The surface that this antibody Fv covers, on a DUF4183 domain-containing protein from Bacillales, is a patch of strand residues bordered by loops bearing leucines, tyrosines and a glutamate. All structures and binding outcomes here are computational predictions, and none comes from an assay.

Target sequence: MRSNDYSKHSFCTNKCSCCRCHGQICPPIWLIDFLEEIQKSKNSPLKVETFQYYTISDGEKKVYTDDDELLYYGKVGIKDPNDISFTNLFINGILQPPAIFSFQKGILTLNSIDPPLEGTPIIVQFIKIVN

Starting design: VH: QVQLVQSGAEVKKPGSSVKVSCKASGYTFTDYSINWVRQAPGQGLEWMGEILASEDKTYYNEKFKAKATITADKSTSTAYMELSSLRSEDTAVYYCARTDLRNITSFAYWGQGTTVTVSS VL: DIQMTQSPSSLSASVGDRVTITCRASQDIKKILNWYQQKPGKAPKLLIYYASKLESGVPSRFSGSGSGTDFTFTISSLQPEDIATYFCQQQYKRPATFGGGTKVEIK

This is the structural model for those sequences.
């Protein structure tokens, strides 16, 4: 729930002024009702799709491709950044700062000075917000 | 600390069914899949399938897909495997197993095994 | 499915001997290869994972090596308590598959 509805009404600042966003004329009631229904729909929890790419560090490389994927947990591939909302990288189960990695479709690059120790699990979680 | 405790030995007639249980303790049951592995007398080990209870997802070895049904009960932290239409070649020890936190590619924890004997 | 071919099927050695077991995968499994010990009437016990990493509490006389398709398991100095059957296993791709096992006995 938004705790500051009055302060967050940047479009309309009190009960008489949906028009305040544009200053002059209130829309017909049926249109206001329709827009409020759309607003309520946007306040429902959003659904997400989650994709997880799993690999294991060899102790040497910092560039991972779709061919490096541990297939036991599925074949997901490294997603295109333009197709997803945000990404979490886990090394040995520990969430990494965004500066530690970058990716493009089919390629994950670790930006750390040293690679993870050999045998360390690396998991990339791609999260796509839908609807 | 992590324990997998299985149900006791079963002797069954051909054509019947059996349901083997695997009760997990010492960890959060929904964080790890439970795997089933069989070992026929004098033979090697065969992976049968697994269940991840948090998502109610099961994966089967195609060889056993028509034979086995794998389920779980989150409230009792127990996985089950039901074997249907039992035949003499289903005589085996059946194990449940789980991966380790440090290593997601091996079975670090095993139940004690459940012997199922199918004879007329 | 990835087939795991393990050899020998059995061996006998004296206490203190070096024992070597091999495992071959039908396709590249990187280093996702495990070794288990199984004593009669007991569940398998994990000894080695990721081809060469020693599981916690496992004596250092056990070791593993290899990558790709060819893997080796070694007991540097066989002890009486090492009488068991040893299995390799891949978990690179479902279904997980096991080698046929190697029965190790003391002469």
């Amino acid at each position: 729930m938004r705790s500051n509805d009055y302060s967050k009404h940047s479009f309309c600042t009190n009960k008489c002024s949906c028009c305040r966003c544009h200053g002059q004329i209130c829309p017909p009631i049926w249109l206001i009702d329709f827009l409020e229904e759309i607003q309520k729909s946007k306040n429902s929890p959003l659904k997400v799709e989650t994709f997880q790419y799993y690999t294991i560090s060899d102790g040497e490389k910092k560039v991972y491709t779709d061919d490096d994927e541990l297939l036991y947990y599925g074949k997901v591939g490294i997603k295109d950044p333009n197709d997803i909302s945000f990404t979490n990288l886990f090394i040995n189960g520990i969430l990494q700062p965004p500066a530690i990695f970058s990716f493009q479709k089919g390629i994950l690059t670790l930006n750390s000075i040293d690679p993870p120790l050999e045998g360390t699990p690396i998991i990339v979680q791609f999260i796509k917000i839908v609807n | 600390q992590v324990q997998l405790v299985q149900s006791g030995a079963e002797v069954k007639k051909p054509g019947s069914s059996v349901k083997v249980s695997c009760k997990a303790s010492g960890y959060t049951f929904t964080d790890y899949s439970i795997n089933w592995v069989r070992q026929a007398p004098g033979q090697g080990l065969e992976w049968m399938g697994e269940i991840l209870a948090s998502e109610d997802k099961t994966y089967y070895n195609e060889k056993f897909k028509a034979k086995a049904t794998i389920t779980a009960d989150k409230s009792t932290s127990t996985a089950y495997m039901e074997l249907s239409s039992l035949r003499s070649e289903d005589t085996a020890v059946y194990y449940c197993a789980r991966t380790d936190l440090r290593n997601i590619t091996s079975f670090a924890y095993w139940g004690q095994g459940t012997t199922v004997t199918v004879s007329s | 499915d990835i087939q795991m071919t393990q050899s020998p099927s059995s061996l006998s050695a004296s206490v203190g001997d070096r024992v070597t077991i091999t495992c071959r995968a039908s396709q590249d499994i990187k280093k996702i290869l495990n070794w288990y010990q199984q004593k009669p009437g007991k569940a398998p016990k994990l000894l080695i994972y990721y081809a060469s990493k020693l599981e916690s509490g496992v004596p250092s006389r056990f070791s593993g090596s290899g990558s790709g398709t060819d893997f080796t398991f070694t007991i540097s100095s066989l002890q009486p308590e090492d009488i068991a059957t040893y299995f390799c296993q891949q978990q690179y791709k479902r279904p997980a598959t096991f080698g046929g096992g190697t029965k190790v006995e003391i002469k």

Binder residues are marked HC (heavy chain) or LC (light chain), and unmarked residues belong to the target. Numbering is sequential along each chain.

In the starting model, CDR-L3 lies along the target loop from Leu70 to Tyr72, and HC Glu50 hydrogen-bonds to Tyr72. CDR-H3 reaches Leu70, Tyr73 and Pro121. LC Tyr50 rests on Ile56, Glu118 and Gly119, and LC Lys31 forms a salt bridge with Glu118. This design is the initial running best.

Round 1 changes HC Thr99 to Ile, and predicted binding is essentially unchanged. The threonine, in CDR-H3, has no stable contact with the target, and the more hydrophobic isoleucine only grazes Tyr73. HC Thr105 gains packing on Ile56, without evident benefit. The substitution is not kept.

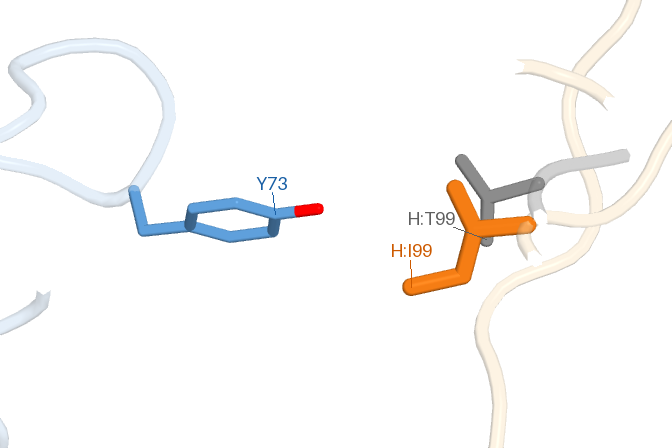
HC Thr99 to Ile beside Tyr73, with the old side chain in gray, the new in orange and target residues in blue. Here and below, any dashes link polar atoms that lie close in one sampled model; only those that persist from model to model count as bonds in the text.

Round 2 combines LC Gln91 to Arg, LC Tyr92 to Lys, LC Arg94 to Leu and LC Ala96 to Leu. The variant underperforms in silico and cannot be placed reliably on the target. All four positions lie in CDR-L3, originally around Leu70, Leu71 and Tyr72. Putting positive charges against these largely nonpolar side chains may be costly, but no single substitution can be blamed.

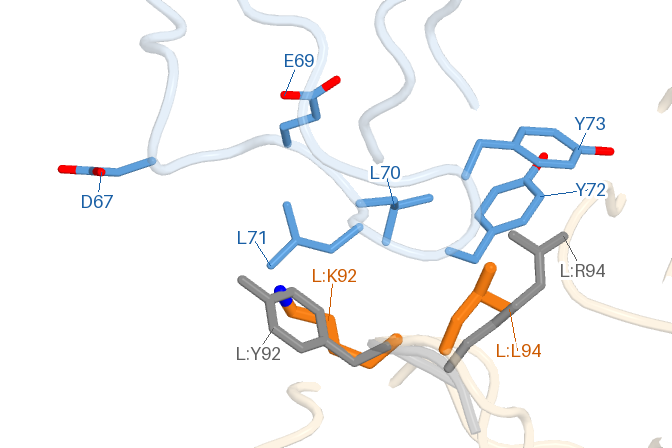
LC Tyr92 to Lys and LC Arg94 to Leu, with Leu70, Leu71, Tyr72 and Tyr73.

In round 3, HC Leu101 to Met, HC Asn103 to Ser, HC Thr105 to Gly and LC Lys53 to Ser together give a much poorer predicted binder. Its position on the target is uncertain. The first two residues have no lasting contacts to lose. However, HC Thr105 packs on Leu70, and LC Lys53 meets Gly119 and hydrogen-bonds to the Glu118 backbone. Shortening both plausibly removes support, and glycine may also loosen CDR-H3.

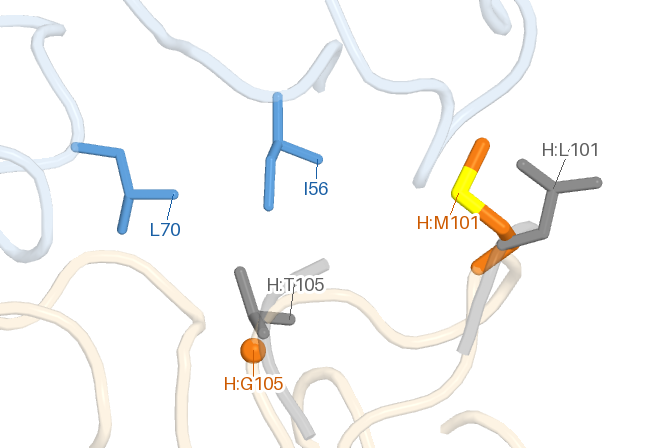
HC Thr105 to Gly and HC Leu101 to Met, with Ile56 and Leu70.

Round 4 introduces HC Arg102 to Glu, HC Thr105 to Pro, LC Glu55 to Gln and LC Gln91 to Tyr, and predicted binding stays about level. The proline keeps the Leu70 contact and adds Tyr72, while the tyrosine packs on Tyr72 as the glutamine does. The other two positions remain peripheral. LC Arg94 gains a hydrogen bond to Tyr72, but HC Ile104 loses its backbone bond to Tyr73, so gains and losses may cancel. The set is not adopted.

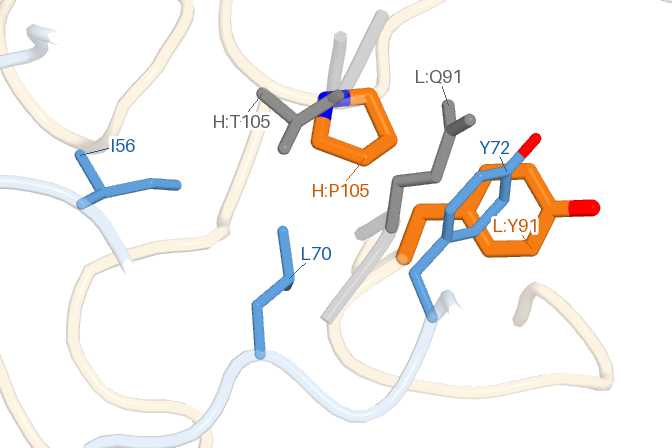
HC Thr105 to Pro and LC Gln91 to Tyr, with Ile56, Leu70 and Tyr72.

The round 5 set, HC Thr99 to Ser, LC Lys30 to Arg, LC Gln91 to Ile and LC Arg94 to Leu, is predicted to weaken binding. No dependable binding mode emerges. The first two are conservative changes at the margins, whereas the others replace residues that flank Tyr72. Leucine cannot reproduce the arginine side chain's hydrogen bonding, a possible cost given that LC Arg94 bonds to the Tyr72 backbone.

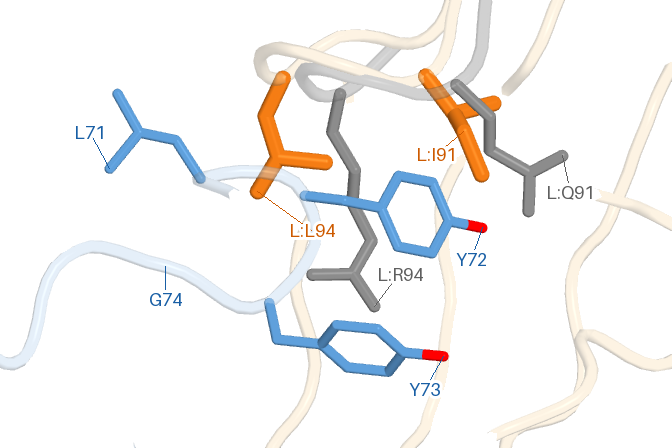
LC Arg94 to Leu and LC Gln91 to Ile, with Leu71, Tyr72 and Tyr73.

Round 6 tests LC Tyr50 to Arg, LC Lys53 to Ala, LC Tyr92 to Gln and LC Arg94 to Ile. Predicted binding is reduced, and the complex is poorly defined. The original CDR-L2 pair covers Glu118 and Gly119, while the CDR-L3 pair holds the Leu70 to Tyr72 loop. Both regions lose an aromatic ring, which probably costs packing, although their contributions cannot be separated.

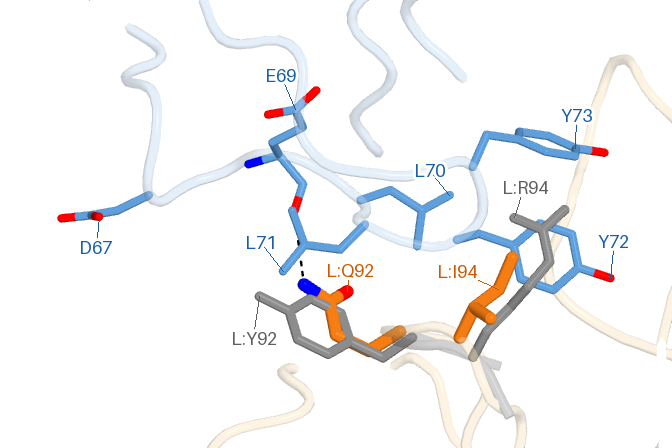
LC Tyr92 to Gln and LC Arg94 to Ile, with Leu70, Leu71, Tyr72 and Tyr73.

With HC Ile104 to Leu, LC Gln91 to Glu, LC Lys93 to Tyr and LC Arg94 to Leu, round 7 underperforms by a wide margin in silico. The new contacts cannot be read with confidence. HC Ile104 originally fits against Tyr73 and Pro121, where leucine would present a different shape. The other substitutions add a negative charge and remove two positive ones near an already acidic surface, which may also hurt.

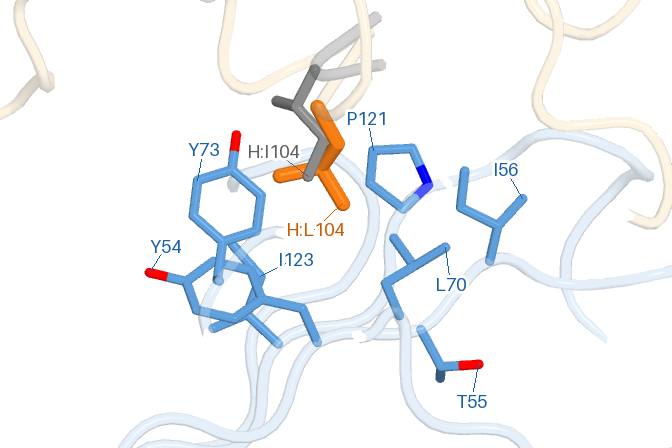
HC Ile104 to Leu, with Tyr54, Ile56, Leu70, Tyr73 and Pro121.

Round 8 makes HC Ile104 to Leu, LC Tyr50 to Phe, LC Tyr92 to Leu and LC Ala96 to Ser. Predicted binding is sharply reduced, with no reliable placement. Phenylalanine lacks the hydroxyl available to LC Tyr50 for its hydrogen bond to the Ser57 backbone, and the two leucines reshape the packing on Tyr73, Pro121, Leu70 and Leu71. Preserving hydrophobic character is apparently not enough across this set.

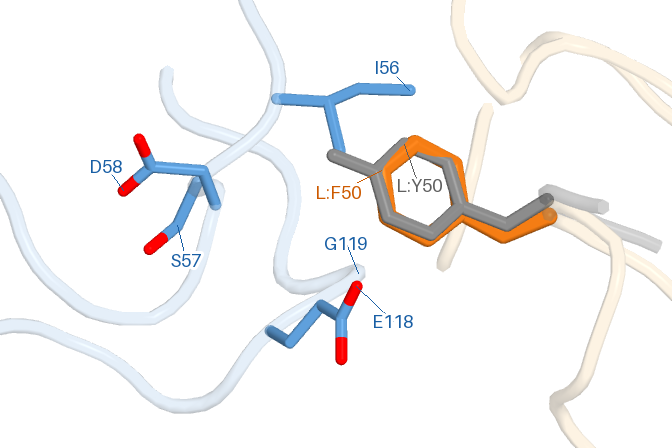
LC Tyr50 to Phe, with Ile56, Ser57, Glu118 and Gly119.

Round 9 brings together HC Thr99 to Ile, HC Leu101 to Glu, LC Glu55 to Gln and LC Lys93 to Arg. The variant greatly outperforms the starting design in silico and becomes the running best, carrying all four forward. The arginine packs on Leu71 as the lysine does, the isoleucine brushes Tyr73, and the other two make no consistent contact. HC Ile104 gains Leu70 and HC Thr105 gains Ile56, while LC Lys53 loses its bond to the Glu118 backbone.

Closer CDR-H3 packing may help, but these shifts do not fully explain so large a gain. HC Thr99 to Ile is neutral alone in round 1, and none of the others is isolated.

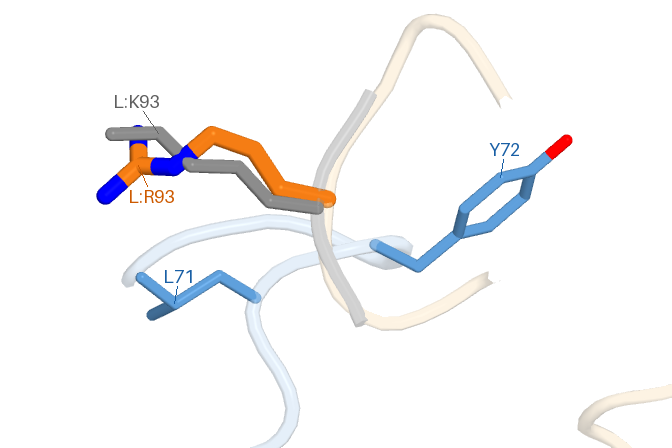
LC Lys93 to Arg, with Leu71 and Tyr72.

In round 10, LC Gln91 to Phe is predicted to weaken binding severely. The glutamine packs on Tyr72, and with phenylalanine the complex is no longer modelled with confidence. A rigid ring may fit poorly here. Size alone is an incomplete explanation, since tyrosine is tolerated in round 4 among different neighbours.

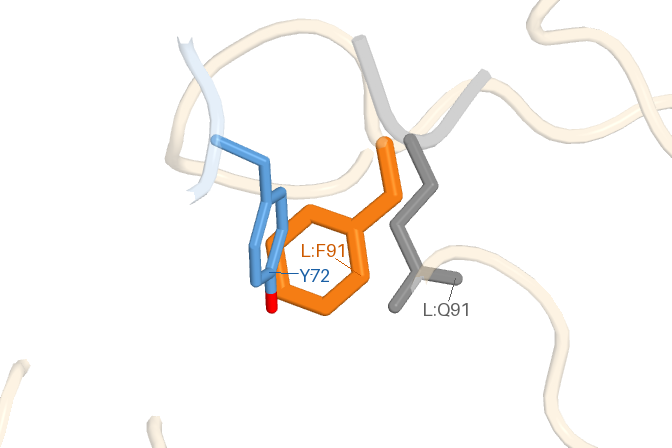
LC Gln91 to Phe beside Tyr72, with the variant overlaid on the earlier design's pose.

Round 11 changes LC Tyr92 to Gly and yields a far poorer predicted binder. The backbone hydrogen bond with Tyr72 survives, but the bond with Leu71 and the packing on Leu70 and Leu71 disappear. HC Thr105 also loses Ile56, and LC Lys53 regains its Glu118 backbone bond without rescuing the design. The ring probably both covers the leucines and steadies the backbone pairing.

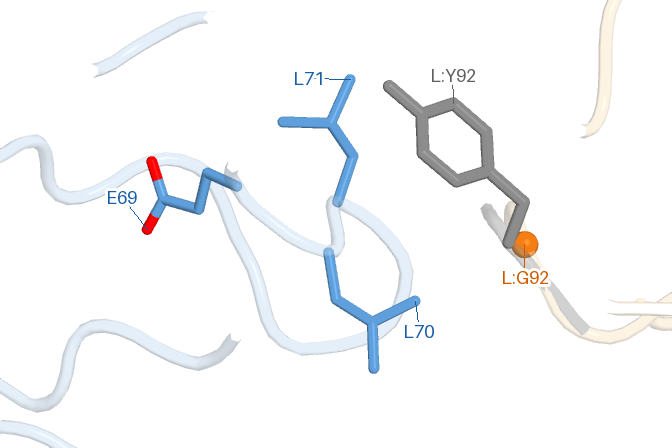
LC Tyr92 to Gly, with Glu69, Leu70 and Leu71.

For HC Ile104 to Arg, in round 12, predicted binding is greatly reduced. In the running best, the isoleucine sits among Tyr54, Ile56, Leu70, Tyr73 and Pro121, with a backbone hydrogen bond to Tyr73. The arginine variant has no convincing fit, consistent with a hydrophobic pocket that cannot accommodate a long, charged side chain.

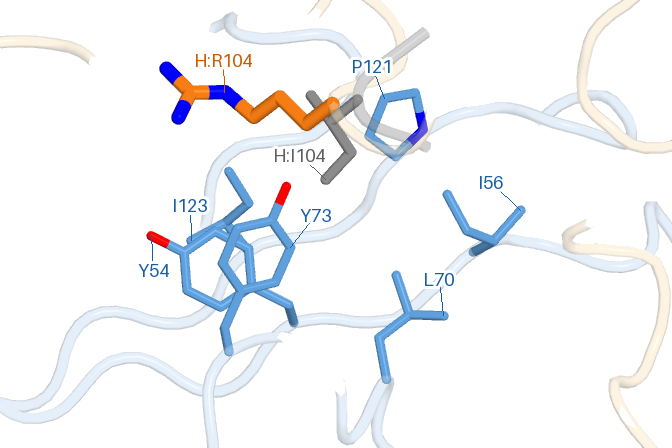
HC Ile104 to Arg, with Tyr54, Ile56, Leu70, Tyr73 and Pro121.

Round 13 changes LC Gln91 to Met, which is predicted to strengthen binding and joins the running best. Both residues pack on Tyr72, so the contact partner does not account for the difference. Methionine has similar length and flexibility but replaces the polar amide with a thioether, which probably suits the aromatic ring better.

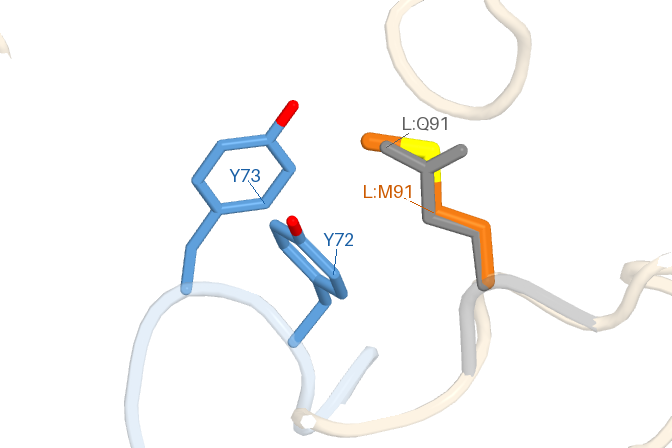
LC Gln91 to Met, with Tyr72 and Tyr73.

Round 14 combines LC Ile32 to Leu, LC Tyr50 to Gln, LC Tyr92 to Arg and LC Arg93 to Pro. The result is a much poorer predicted binder, whose orientation is unresolved. The original residues collectively cover Ile56, Leu70, Leu71, Glu118 and Gly119. Losing both tyrosines likely strips away packing, and proline may distort the CDR-L3 backbone where it pairs with the target.

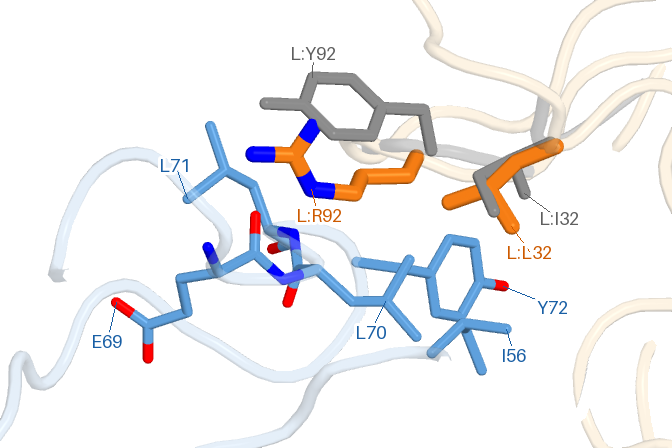
LC Tyr92 to Arg and LC Ile32 to Leu, overlaid on the earlier design's pose, with Ile56, Leu70, Leu71 and Tyr72.

In round 15, HC Asp31 to Phe, HC Arg102 to Glu, HC Ile104 to Leu and LC Arg94 to Leu strongly underperform in silico. The phenylalanine stays clear of the target, and the glutamate only skims Pro121. HC Leu104 keeps Tyr54, Pro121 and the backbone bond to Tyr73 and reaches Ile123, but stops packing on Ile56, Leu70 and Tyr73. LC Leu94 packs on Tyr72 without the bond to its backbone. HC Thr105 loses Leu70, and a new hydrogen bond from HC Asn35 to Tyr72 does not appear to compensate.

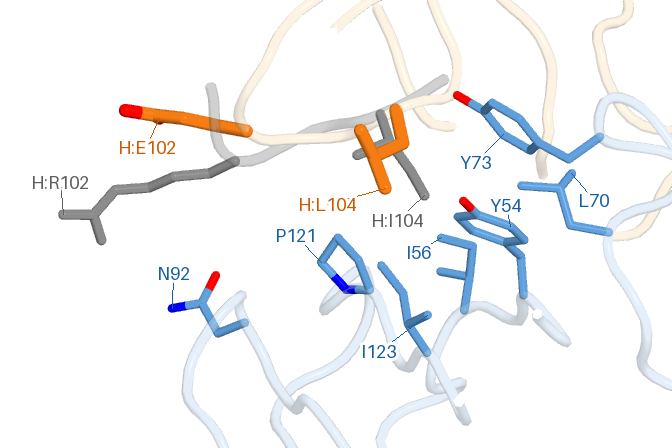
HC Ile104 to Leu and HC Arg102 to Glu, with Tyr54, Ile56, Leu70, Tyr73 and Pro121.

The best design overall comes from round 13 and carries HC Thr99 to Ile, HC Leu101 to Glu, LC Glu55 to Gln, LC Gln91 to Met and LC Lys93 to Arg. It is a far better predicted binder than the start, with a moderately confident modelled interface.

Final design: VH: QVQLVQSGAEVKKPGSSVKVSCKASGYTFTDYSINWVRQAPGQGLEWMGEILASEDKTYYNEKFKAKATITADKSTSTAYMELSSLRSEDTAVYYCARIDERNITSFAYWGQGTTVTVSS VL: DIQMTQSPSSLSASVGDRVTITCRASQDIKKILNWYQQKPGKAPKLLIYYASKLQSGVPSRFSGSGSGTDFTFTISSLQPEDIATYFCQQMYRRPATFGGGTKVEIK

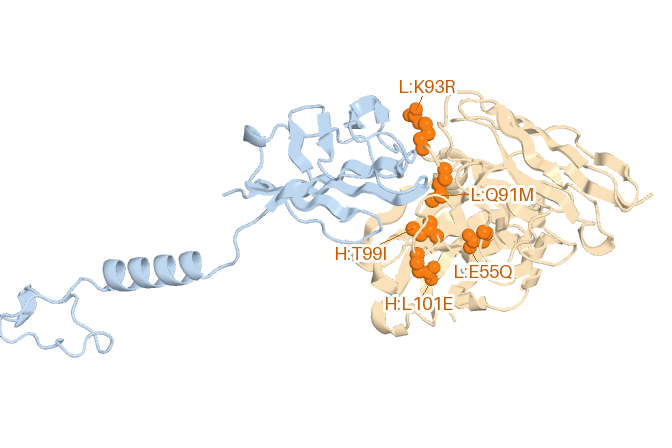
The final complex, with the target in pale blue, the binder in pale orange and side chains that differ from the start as orange spheres.

The predictions favor a binder that fills the hydrophobic pocket and pairs with the Leu70 to Tyr72 loop. The clearest preferences are isoleucine at HC 104 in the pocket, tyrosine at LC 92 over the leucines, and flexible, nonpolar methionine at LC 91 against Tyr72. Evidence from combined substitutions also supports keeping LC Tyr50 for packing and its Ser57 hydrogen bond, and LC Arg94 for the Tyr72 backbone. HC Glu50 at Tyr72 and LC Lys31 at Glu118 supply polar contacts but are never varied. The predictions argue against arginine in the pocket, removal of the LC 92 side chain, phenylalanine at LC 91, and replacing several of the main contact residues at once.